Antibody Fv variants against an EexN family lipoprotein

The target is an EexN family lipoprotein from Gammaproteobacteria: MKKLLLTLPFAALLTACGPASVEDLMEDPEKLGKILEDCSMKMAQGKDTNTEECQNAYEAQKRMAGNMMEGMMKQMGL

The starting Fv, numbered sequentially along each chain: VH: QITLKESGPTLVKPTQTLTLTCTFSGFSLNTGLVYMSWIRQPPGKALEWLASILHSGSQYYNPSLKSRLTVTKDTSKNQVVLTMTNMDPVDTATYYCARLFLFLVLYWGQGTLVTVSS VL: DIQMTQSPSSLSTSVGDRVTITCRASQDIDTFLAWYQQKPGKAPKLLIYDASKLQSGVASRFSGSGSGTDFTFTISSLQPEDVATYFCQQYIFVPPTFGQGTKLEIK

The predicted pose of the binder on its target:
């Protein structure tokens, strides 16, 4: 088990593979918030936000808002 | 049961500093995207967002008012405090404490009217 | 700041009538638009989020539609208890901004 160098590239590949999925962002609110902030700045600058990263973040935000509304309904017994 | 209640003075003289406290219960700030916020509504005018604070302590301010605003929290008391300096009669408004998911307002306090006059 | 332009500023109509209120954003806000109802002396109440999603416990006569810059709020059949001021809010740009409101009255 002397392949420490292989573990480093493996960890880097995991963090470097494409935009985080909608599900990944929903499980990482801090990352979601940072991406949403960046996308909002791009939109204010007239830059393209029809990227997979921004669209996944928008979808994650929409789902999380819906989940919070549903959670409150269940807590109230509705 | 979520509750939000604003407290503080209802009459303030021009140039004075306003301090408002929001006391909340029935909820924990354990997500990174839920804000405690202050929003005001001058009589007959649109609502205006003032400031927000996360459970982490990160703060966001309306840029047009940033030099006059400070938002802080005291987690041991479940309180968020707004300080607004150099009050003027145009700052007369109902001040709301609110709970936001990002900037979507989930819950509003009942509001407190603050009148600024001599 | 993103300007939210709401129309009409006031509306007087009859019980049972269909009510339509519009909101226009000065820039593309996707579907990050909410509608609130505010009765005199009361805090606003969220009715619709994500442009078209009805908040739980809100009557089904309320609806919303639109994306981008143009949004519509509809009451399919006005009821006496719907007398209020209605306003939109965008919640994707900082600062979040609100429409000036539409005061709805019954003739």
């Amino acid at each position: 088990m002397k392949k420490l160098l292989l573990t480093l590239p493996f960890a880097a590949l995991l963090t470097a593979c494409g935009p985080a999925s909608v599900e990944d962002l929903m499980e990482d609110p801090e990352k979601l918030g940072k991406i949403l902030e960046d996308c909002s700045m791009k939109m204010a600058q007239g830059k393209d936000t029809n990227t997979e990263e921004c669209q996944n973040a928008y979808e994650a935000q929409k789902r999380m808002a819906g989940n919070m509304m549903e959670g409150m309904m269940k807590q109230m017994g509705l | 049961q979520i509750t939000l209640k604003e407290s503080g003075p209802t009459l303030v003289k021009p140039t004075q500093t306003l301090t408002l406290t929001c006391t909340f219960s029935g909820f924990s700030l354990n997500t990174g995207l839920v804000y405690m916020s202050w929003i005001r509504q001058p009589p007959g005018k649109a609502l205006e967002w003032l400031a927000s604070i996360l459970h982490s302590g990160s703060q966001y301010y309306n840029p047009s008012l940033k030099s006059r605003l400070t938002v802080t929290k005291d987690t041991s008391k479940n309180q968020v405090v707004l300080t607004m300096t150099n009050m003027d009669p145009v700052d007369t408004a109902t001040y709301y404490c609110a709970r936001l998911f990002l900037f979507l307002v989930l819950y509003w306090g009942q509001g407190t009217l603050v009148t600024v006059s001599s | 700041d993103i300007q939210m332009t709401q129309s009409p500023s006031s509306l007087s109509t009859s019980v049972g009538d269909r009510v339509t209120i519009t909101c226009r954003a000065s820039q593309d806000i996707d579907t990050f638009l909410a509608w609130y109802q505010q009765k005199p002396g009361k805090a606003p109440k969220l009715l619709i989020y994500d442009a078209s999603k009805l908040q739980s416990g809100v009557a089904s006569r309320f609806s919303g539609s639109g994306s981008g810059t143009d949004f519509t709020f509809t009451i399919s059949s006005l009821q006496p208890e719907d007398v209020a001021t209605y306003f939109c809010q965008q919640y994707i740009f900082v600062p979040p901004t609100f429409g000036q409101g539409t005061k709805l009255e019954i003739k």

All structures and outcomes here are model predictions, and none has been measured in an experiment.

The first step introduces heavy-chain F101V, and predicted binding stays about the same. Phenylalanine at this CDR-H3 position lies against target Met64, Ala65 and Met68, while valine reaches only Met68. New CDR-H2 hydrogen bonds to target Glu30 may offset the loss. The starting design remains the running best.

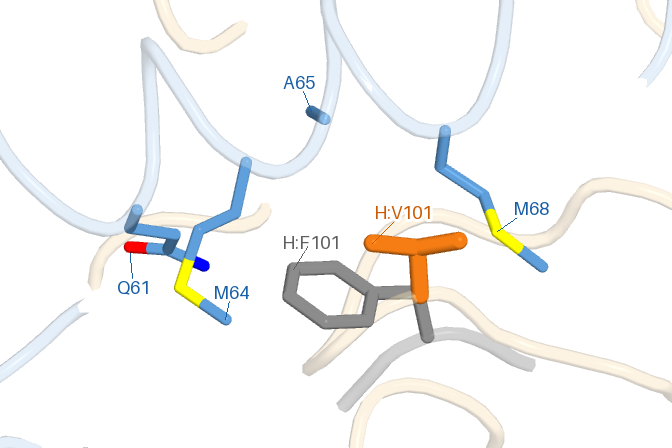
Heavy-chain F101V, with the old side chain gray, the new one orange, and target Gln61, Met64, Ala65 and Met68 blue. These views use one predicted model apiece and draw its polar contacts as dashes; the text counts only contacts that most of the models share.

The light-chain S56R form is predicted to perform on a par with the running best. Either residue in this CDR-L2 position touches target Met73, and arginine finds no charged partner. Serine stays.

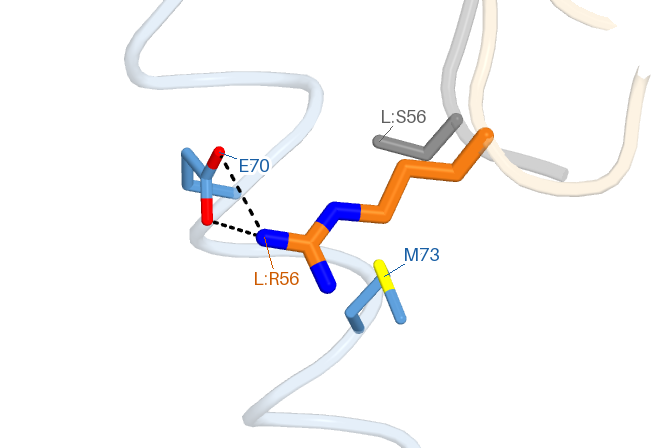
Light-chain S56R beside target Glu70 and Met73.

According to the model, light-chain I92M likely enhances binding greatly. This CDR-L3 residue keeps its contact with target Tyr58 but gives up a backbone hydrogen bond to Ser40. The antibody shifts, shedding some other contacts while heavy-chain Ser56 and Ser58 gain hydrogen bonds to target Glu30. Flexible, unbranched methionine may let the whole interface settle better. This becomes the running best.

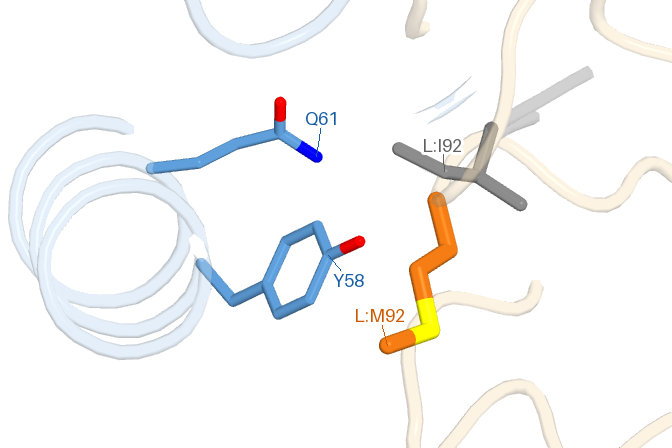
Light-chain I92M beside target Tyr58 and Gln61.

The predicted effect of heavy-chain L106G + light-chain D50N on binding is strongly unfavorable. Glycine removes a CDR-H3 contact with target Met68 and may loosen the loop. In CDR-L2, asparagine bonds to the backbone of target Lys62, but a negative charge near that lysine disappears, as does its hydrogen bond with light-chain Thr31. Either mutation could be responsible, and neither is kept.

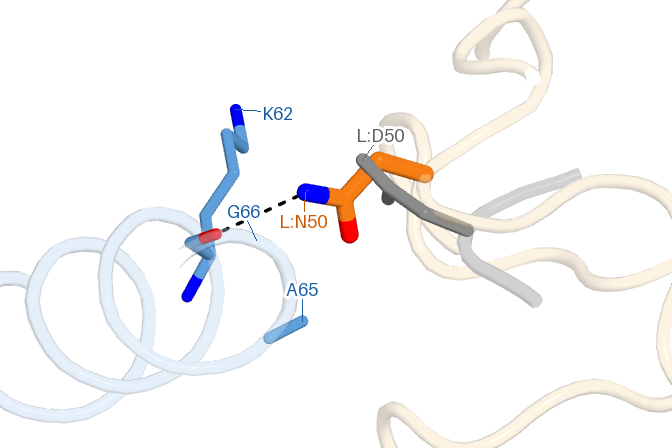
Light-chain D50N beside target Lys62, Ala65 and Gly66.

If light-chain F32N is introduced, the prediction is a large impairment. The CDR-L1 ring rests against target Tyr58, Gln61 and Lys62, whereas asparagine only grazes the last two. A small polar group apparently cannot replace that broad surface, so phenylalanine stays.

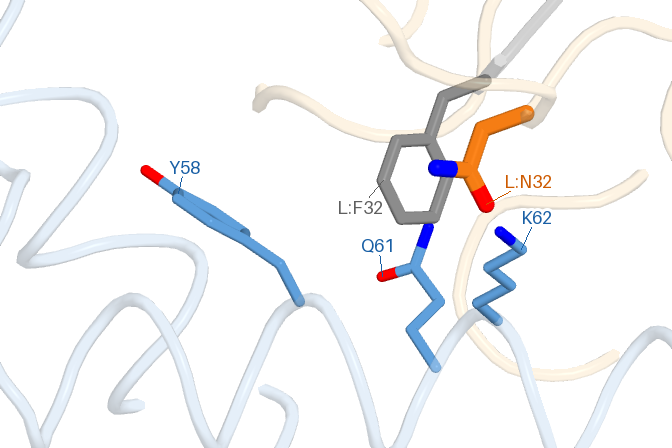
Light-chain F32N beside target Tyr58, Gln61 and Lys62.

The heavy-chain Y35H + S56K form performs worse than the running best in the model. Histidine loses tyrosine's faint CDR-H1 contacts with target Pro29 and Gly33. In CDR-H2, lysine lies against target Glu30 without the hydrogen bond serine makes. Opposite charges do not guarantee a salt bridge, although the two effects cannot be separated here. Both mutations are dropped.

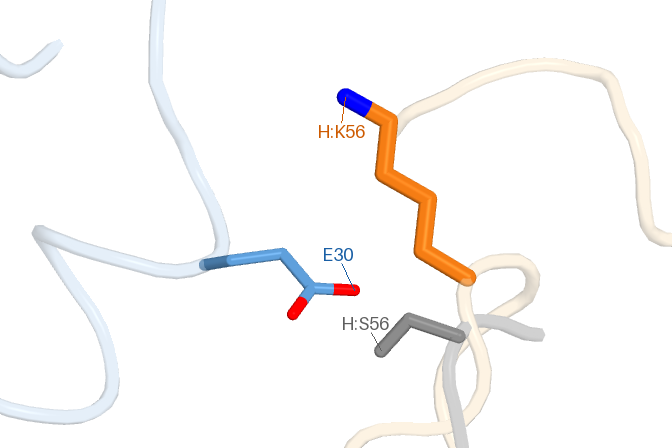
Heavy-chain S56K beside target Glu30.

From what the model says, heavy-chain L102H + L106D likely diminishes binding sharply. Histidine extends its position's contacts from target Gln61 to Pro29, Leu32 and Met64 as well. Aspartate, however, loses target Met68 and only brushes Met69 and Met72. Polar groups may be costly on this greasy surface, even when they touch more of it. Both CDR-H3 leucines stay.

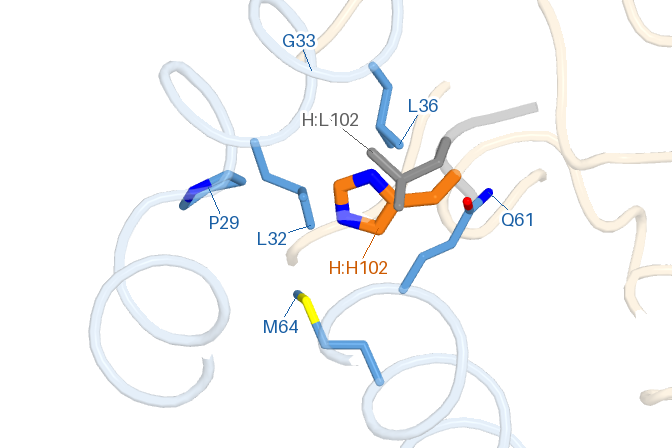
Heavy-chain L102H beside target Pro29, Leu32, Gln61 and Met64.

For light-chain M92W, the computed effect on binding is strongly unfavorable. Methionine sits against target Tyr58, but with tryptophan the model cannot place the antibody reliably, so new contacts cannot be read. The rigid ring may simply be too bulky. Methionine is retained.

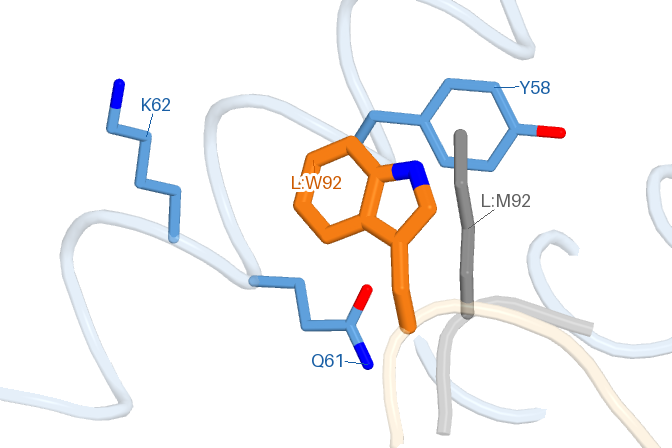
Light-chain M92W beside target Tyr58, Gln61 and Lys62.

If heavy-chain S56T is introduced, little change in binding is expected. Threonine preserves the hydroxyl and the hydrogen bond to target Glu30, and adds some packing against it. The shared hydroxyl seems to be the useful feature, and the running best keeps serine.

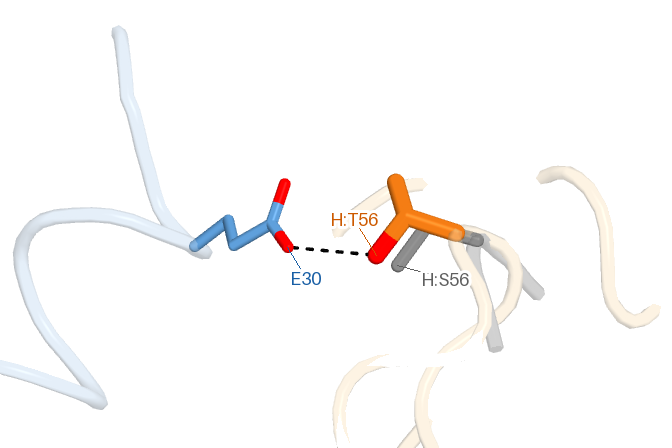
Heavy-chain S56T beside target Glu30.

The heavy-chain L106I + light-chain M92V form is predicted to perform far worse than the running best. The residues still meet target Met68 and Tyr58, respectively, so the contacts do not explain the drop. Both replacements branch next to the backbone, which might restrict their loops. Neither is carried forward.

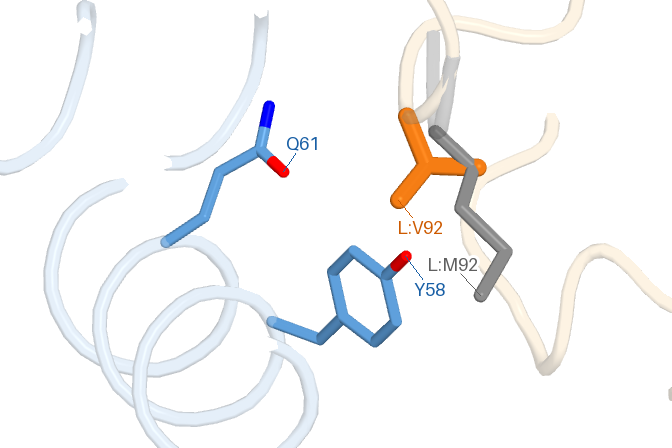
Light-chain M92V beside target Tyr58 and Gln61.

The model suggests that heavy-chain Y60L diminishes binding. This CDR-H2 tyrosine spans target Gly33, Lys34 and Glu37 and hydrogen-bonds to the Lys34 backbone. Leucine keeps only the Glu37 contact, probably because it lacks both the reach and the hydroxyl. Tyrosine stays.

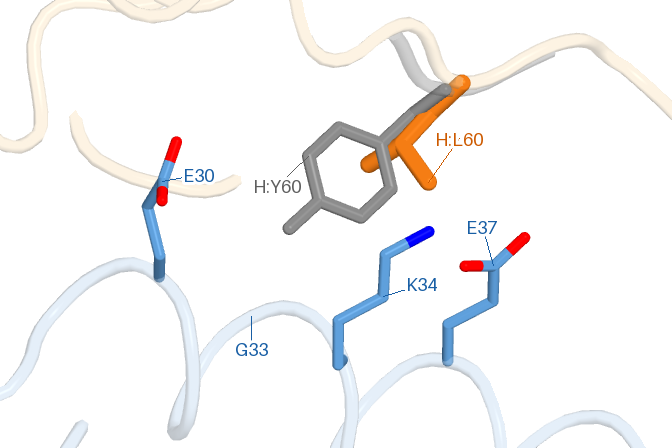
Heavy-chain Y60L beside target Gly33, Lys34 and Glu37.

The modelled effect of heavy-chain L104N on binding is strongly unfavorable. Both residues only skim target Met69, so direct contact explains little. Heavy-chain Tyr60 also loses its hold on target Lys34, which suggests that leucine supports CDR-H3 and, through it, the wider fit. The mutation is set aside.

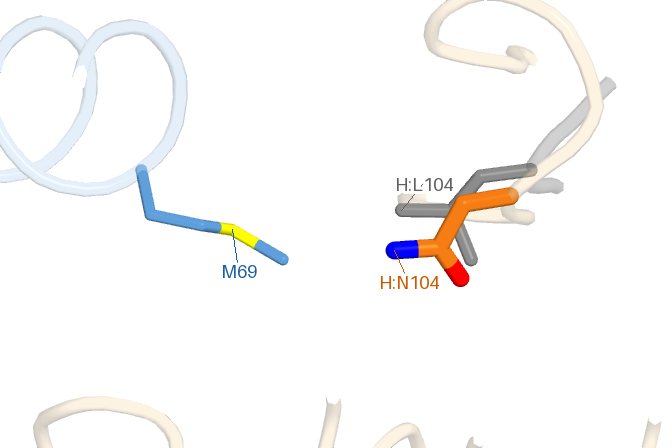
Heavy-chain L104N beside target Met69.

If light-chain Q55V + V94L is introduced, the prediction is improved binding. Valine keeps the CDR-L2 contact with target Met69, a plausible partner for a nonpolar side chain, and leucine keeps the CDR-L3 backbone hydrogen bond to target Ser40. Heavy-chain Phe103 and Tyr107 gain contacts with target Leu36 and Met72, while CDR-H2 loses some of its own. Neither mutation can be credited alone, and the pair joins the running best.

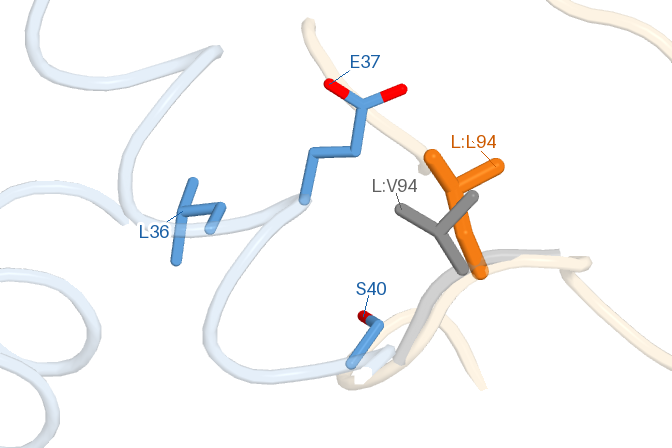
Light-chain V94L beside target Leu36, Glu37 and Ser40.

The light-chain Y49V form is expected to perform worse than the running best. This framework position still touches target Met69, but light-chain Thr31 loses its hydrogen bond to target Lys62. The large ring may help position its neighbors, and it is kept.

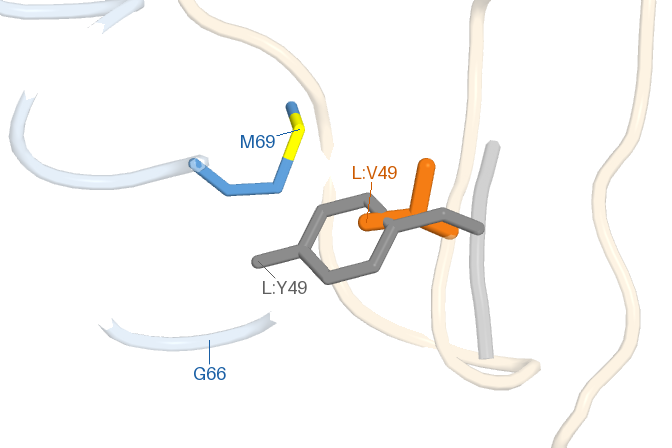
Light-chain Y49V beside target Gly66 and Met69.

According to the model, heavy-chain F101L + light-chain T31S likely has little effect on binding. Leucine loses target Met64 but holds Ala65 and Met68, and serine preserves the CDR-L1 hydrogen bond to target Lys62. Each seems to conserve the chemistry that matters. The running best is unchanged.

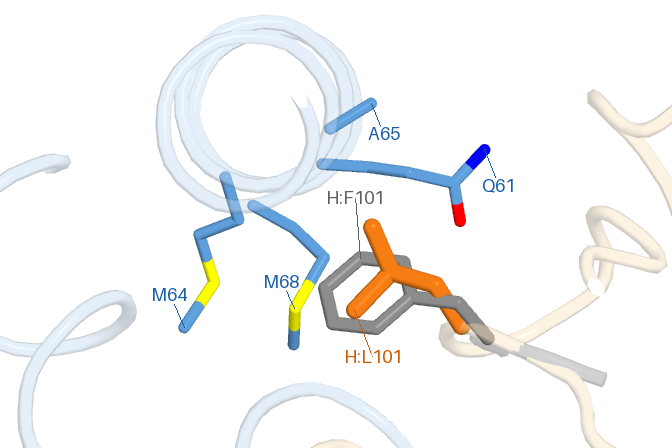
Heavy-chain F101L beside target Met64, Ala65 and Met68.

The predicted effect of light-chain Y91F on binding is about neutral. This CDR-L3 residue bonds to target Gln61 through its backbone before and after, which may be why the hydroxyl is dispensable. The mutation is not adopted.

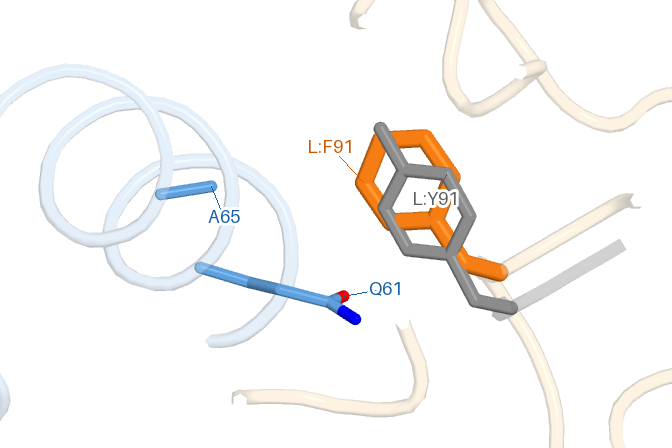
Light-chain Y91F beside target Gln61 and Ala65.

With heavy-chain Y107M, the computed verdict is essentially no change in binding. The CDR-H3 contact with target Met72 disappears, while heavy-chain Ser58 regains its hydrogen bond to target Glu30. The lost contact may be minor or compensated. Tyrosine remains.

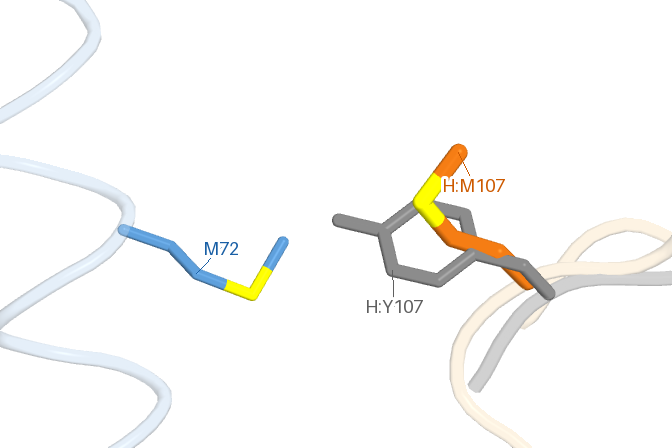
Heavy-chain Y107M beside target Met72.

The heavy-chain G32P form is predicted to perform better than the running best. Glycine has no lasting contact, whereas proline rests on target Pro29 and may stiffen CDR-H1. Heavy-chain Tyr35 gains a hydrogen bond to target Glu37, and the backbone of heavy-chain Leu102 gains one to target Gln61, though some CDR-H3 packing is lost. This step is carried forward.

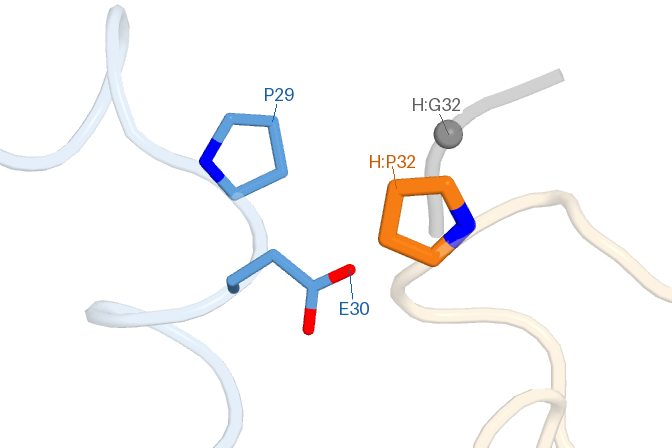
Heavy-chain G32P beside target Pro29 and Glu30.

The best design overall carries heavy-chain G32P and light-chain Q55V + I92M + V94L, and is predicted to bind far better than the start.

Its sequence is: VH: QITLKESGPTLVKPTQTLTLTCTFSGFSLNTPLVYMSWIRQPPGKALEWLASILHSGSQYYNPSLKSRLTVTKDTSKNQVVLTMTNMDPVDTATYYCARLFLFLVLYWGQGTLVTVSS VL: DIQMTQSPSSLSTSVGDRVTITCRASQDIDTFLAWYQQKPGKAPKLLIYDASKLVSGVASRFSGSGSGTDFTFTISSLQPEDVATYFCQQYMFLPPTFGQGTKLEIK

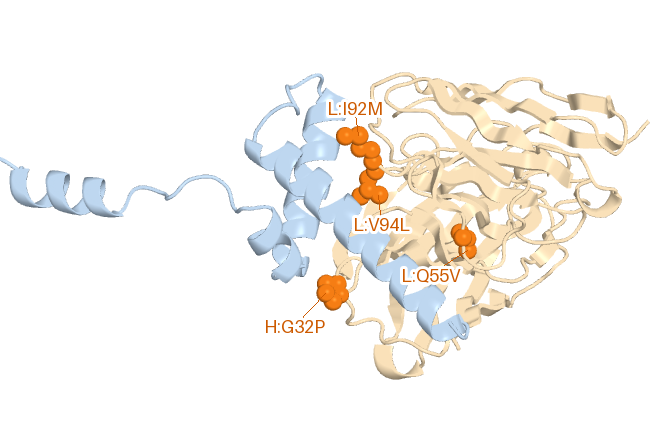
The final complex, with the target pale blue, the binder pale orange and side chains that differ from the start as orange spheres.

The predictions favor nonpolar coverage of this target's methionine-rich helices, supported by well-placed hydrogen bonds. On the light chain, that means aromatic Phe32 and flexible Met92 against target Tyr58, and Tyr49 with Val55 against target Met69. Light-chain Asp30 and Thr31 offer target Lys62 a negative charge and a hydroxyl, while the CDR-L3 backbone bonds to target Ser40 and Gln61.

On the heavy chain, they favor Pro32 against target Pro29, Tyr35 and Tyr60 beside target Glu37, and a CDR-H2 hydrogen-bond partner for target Glu30, which is heavy-chain His55 in the final design. They also favor leucines at heavy-chain 102, 104 and 106, though only 104 is tested alone. Heavy-chain 101 and 107 tolerate the nonpolar replacements tried, and light-chain 56 and 91 also allow some change.

The predictions argue against shrinking the rings at light-chain 32 and 49 or heavy-chain 60, making the CDR-H3 leucines polar, and putting a very bulky or beta-branched side chain at light-chain 92.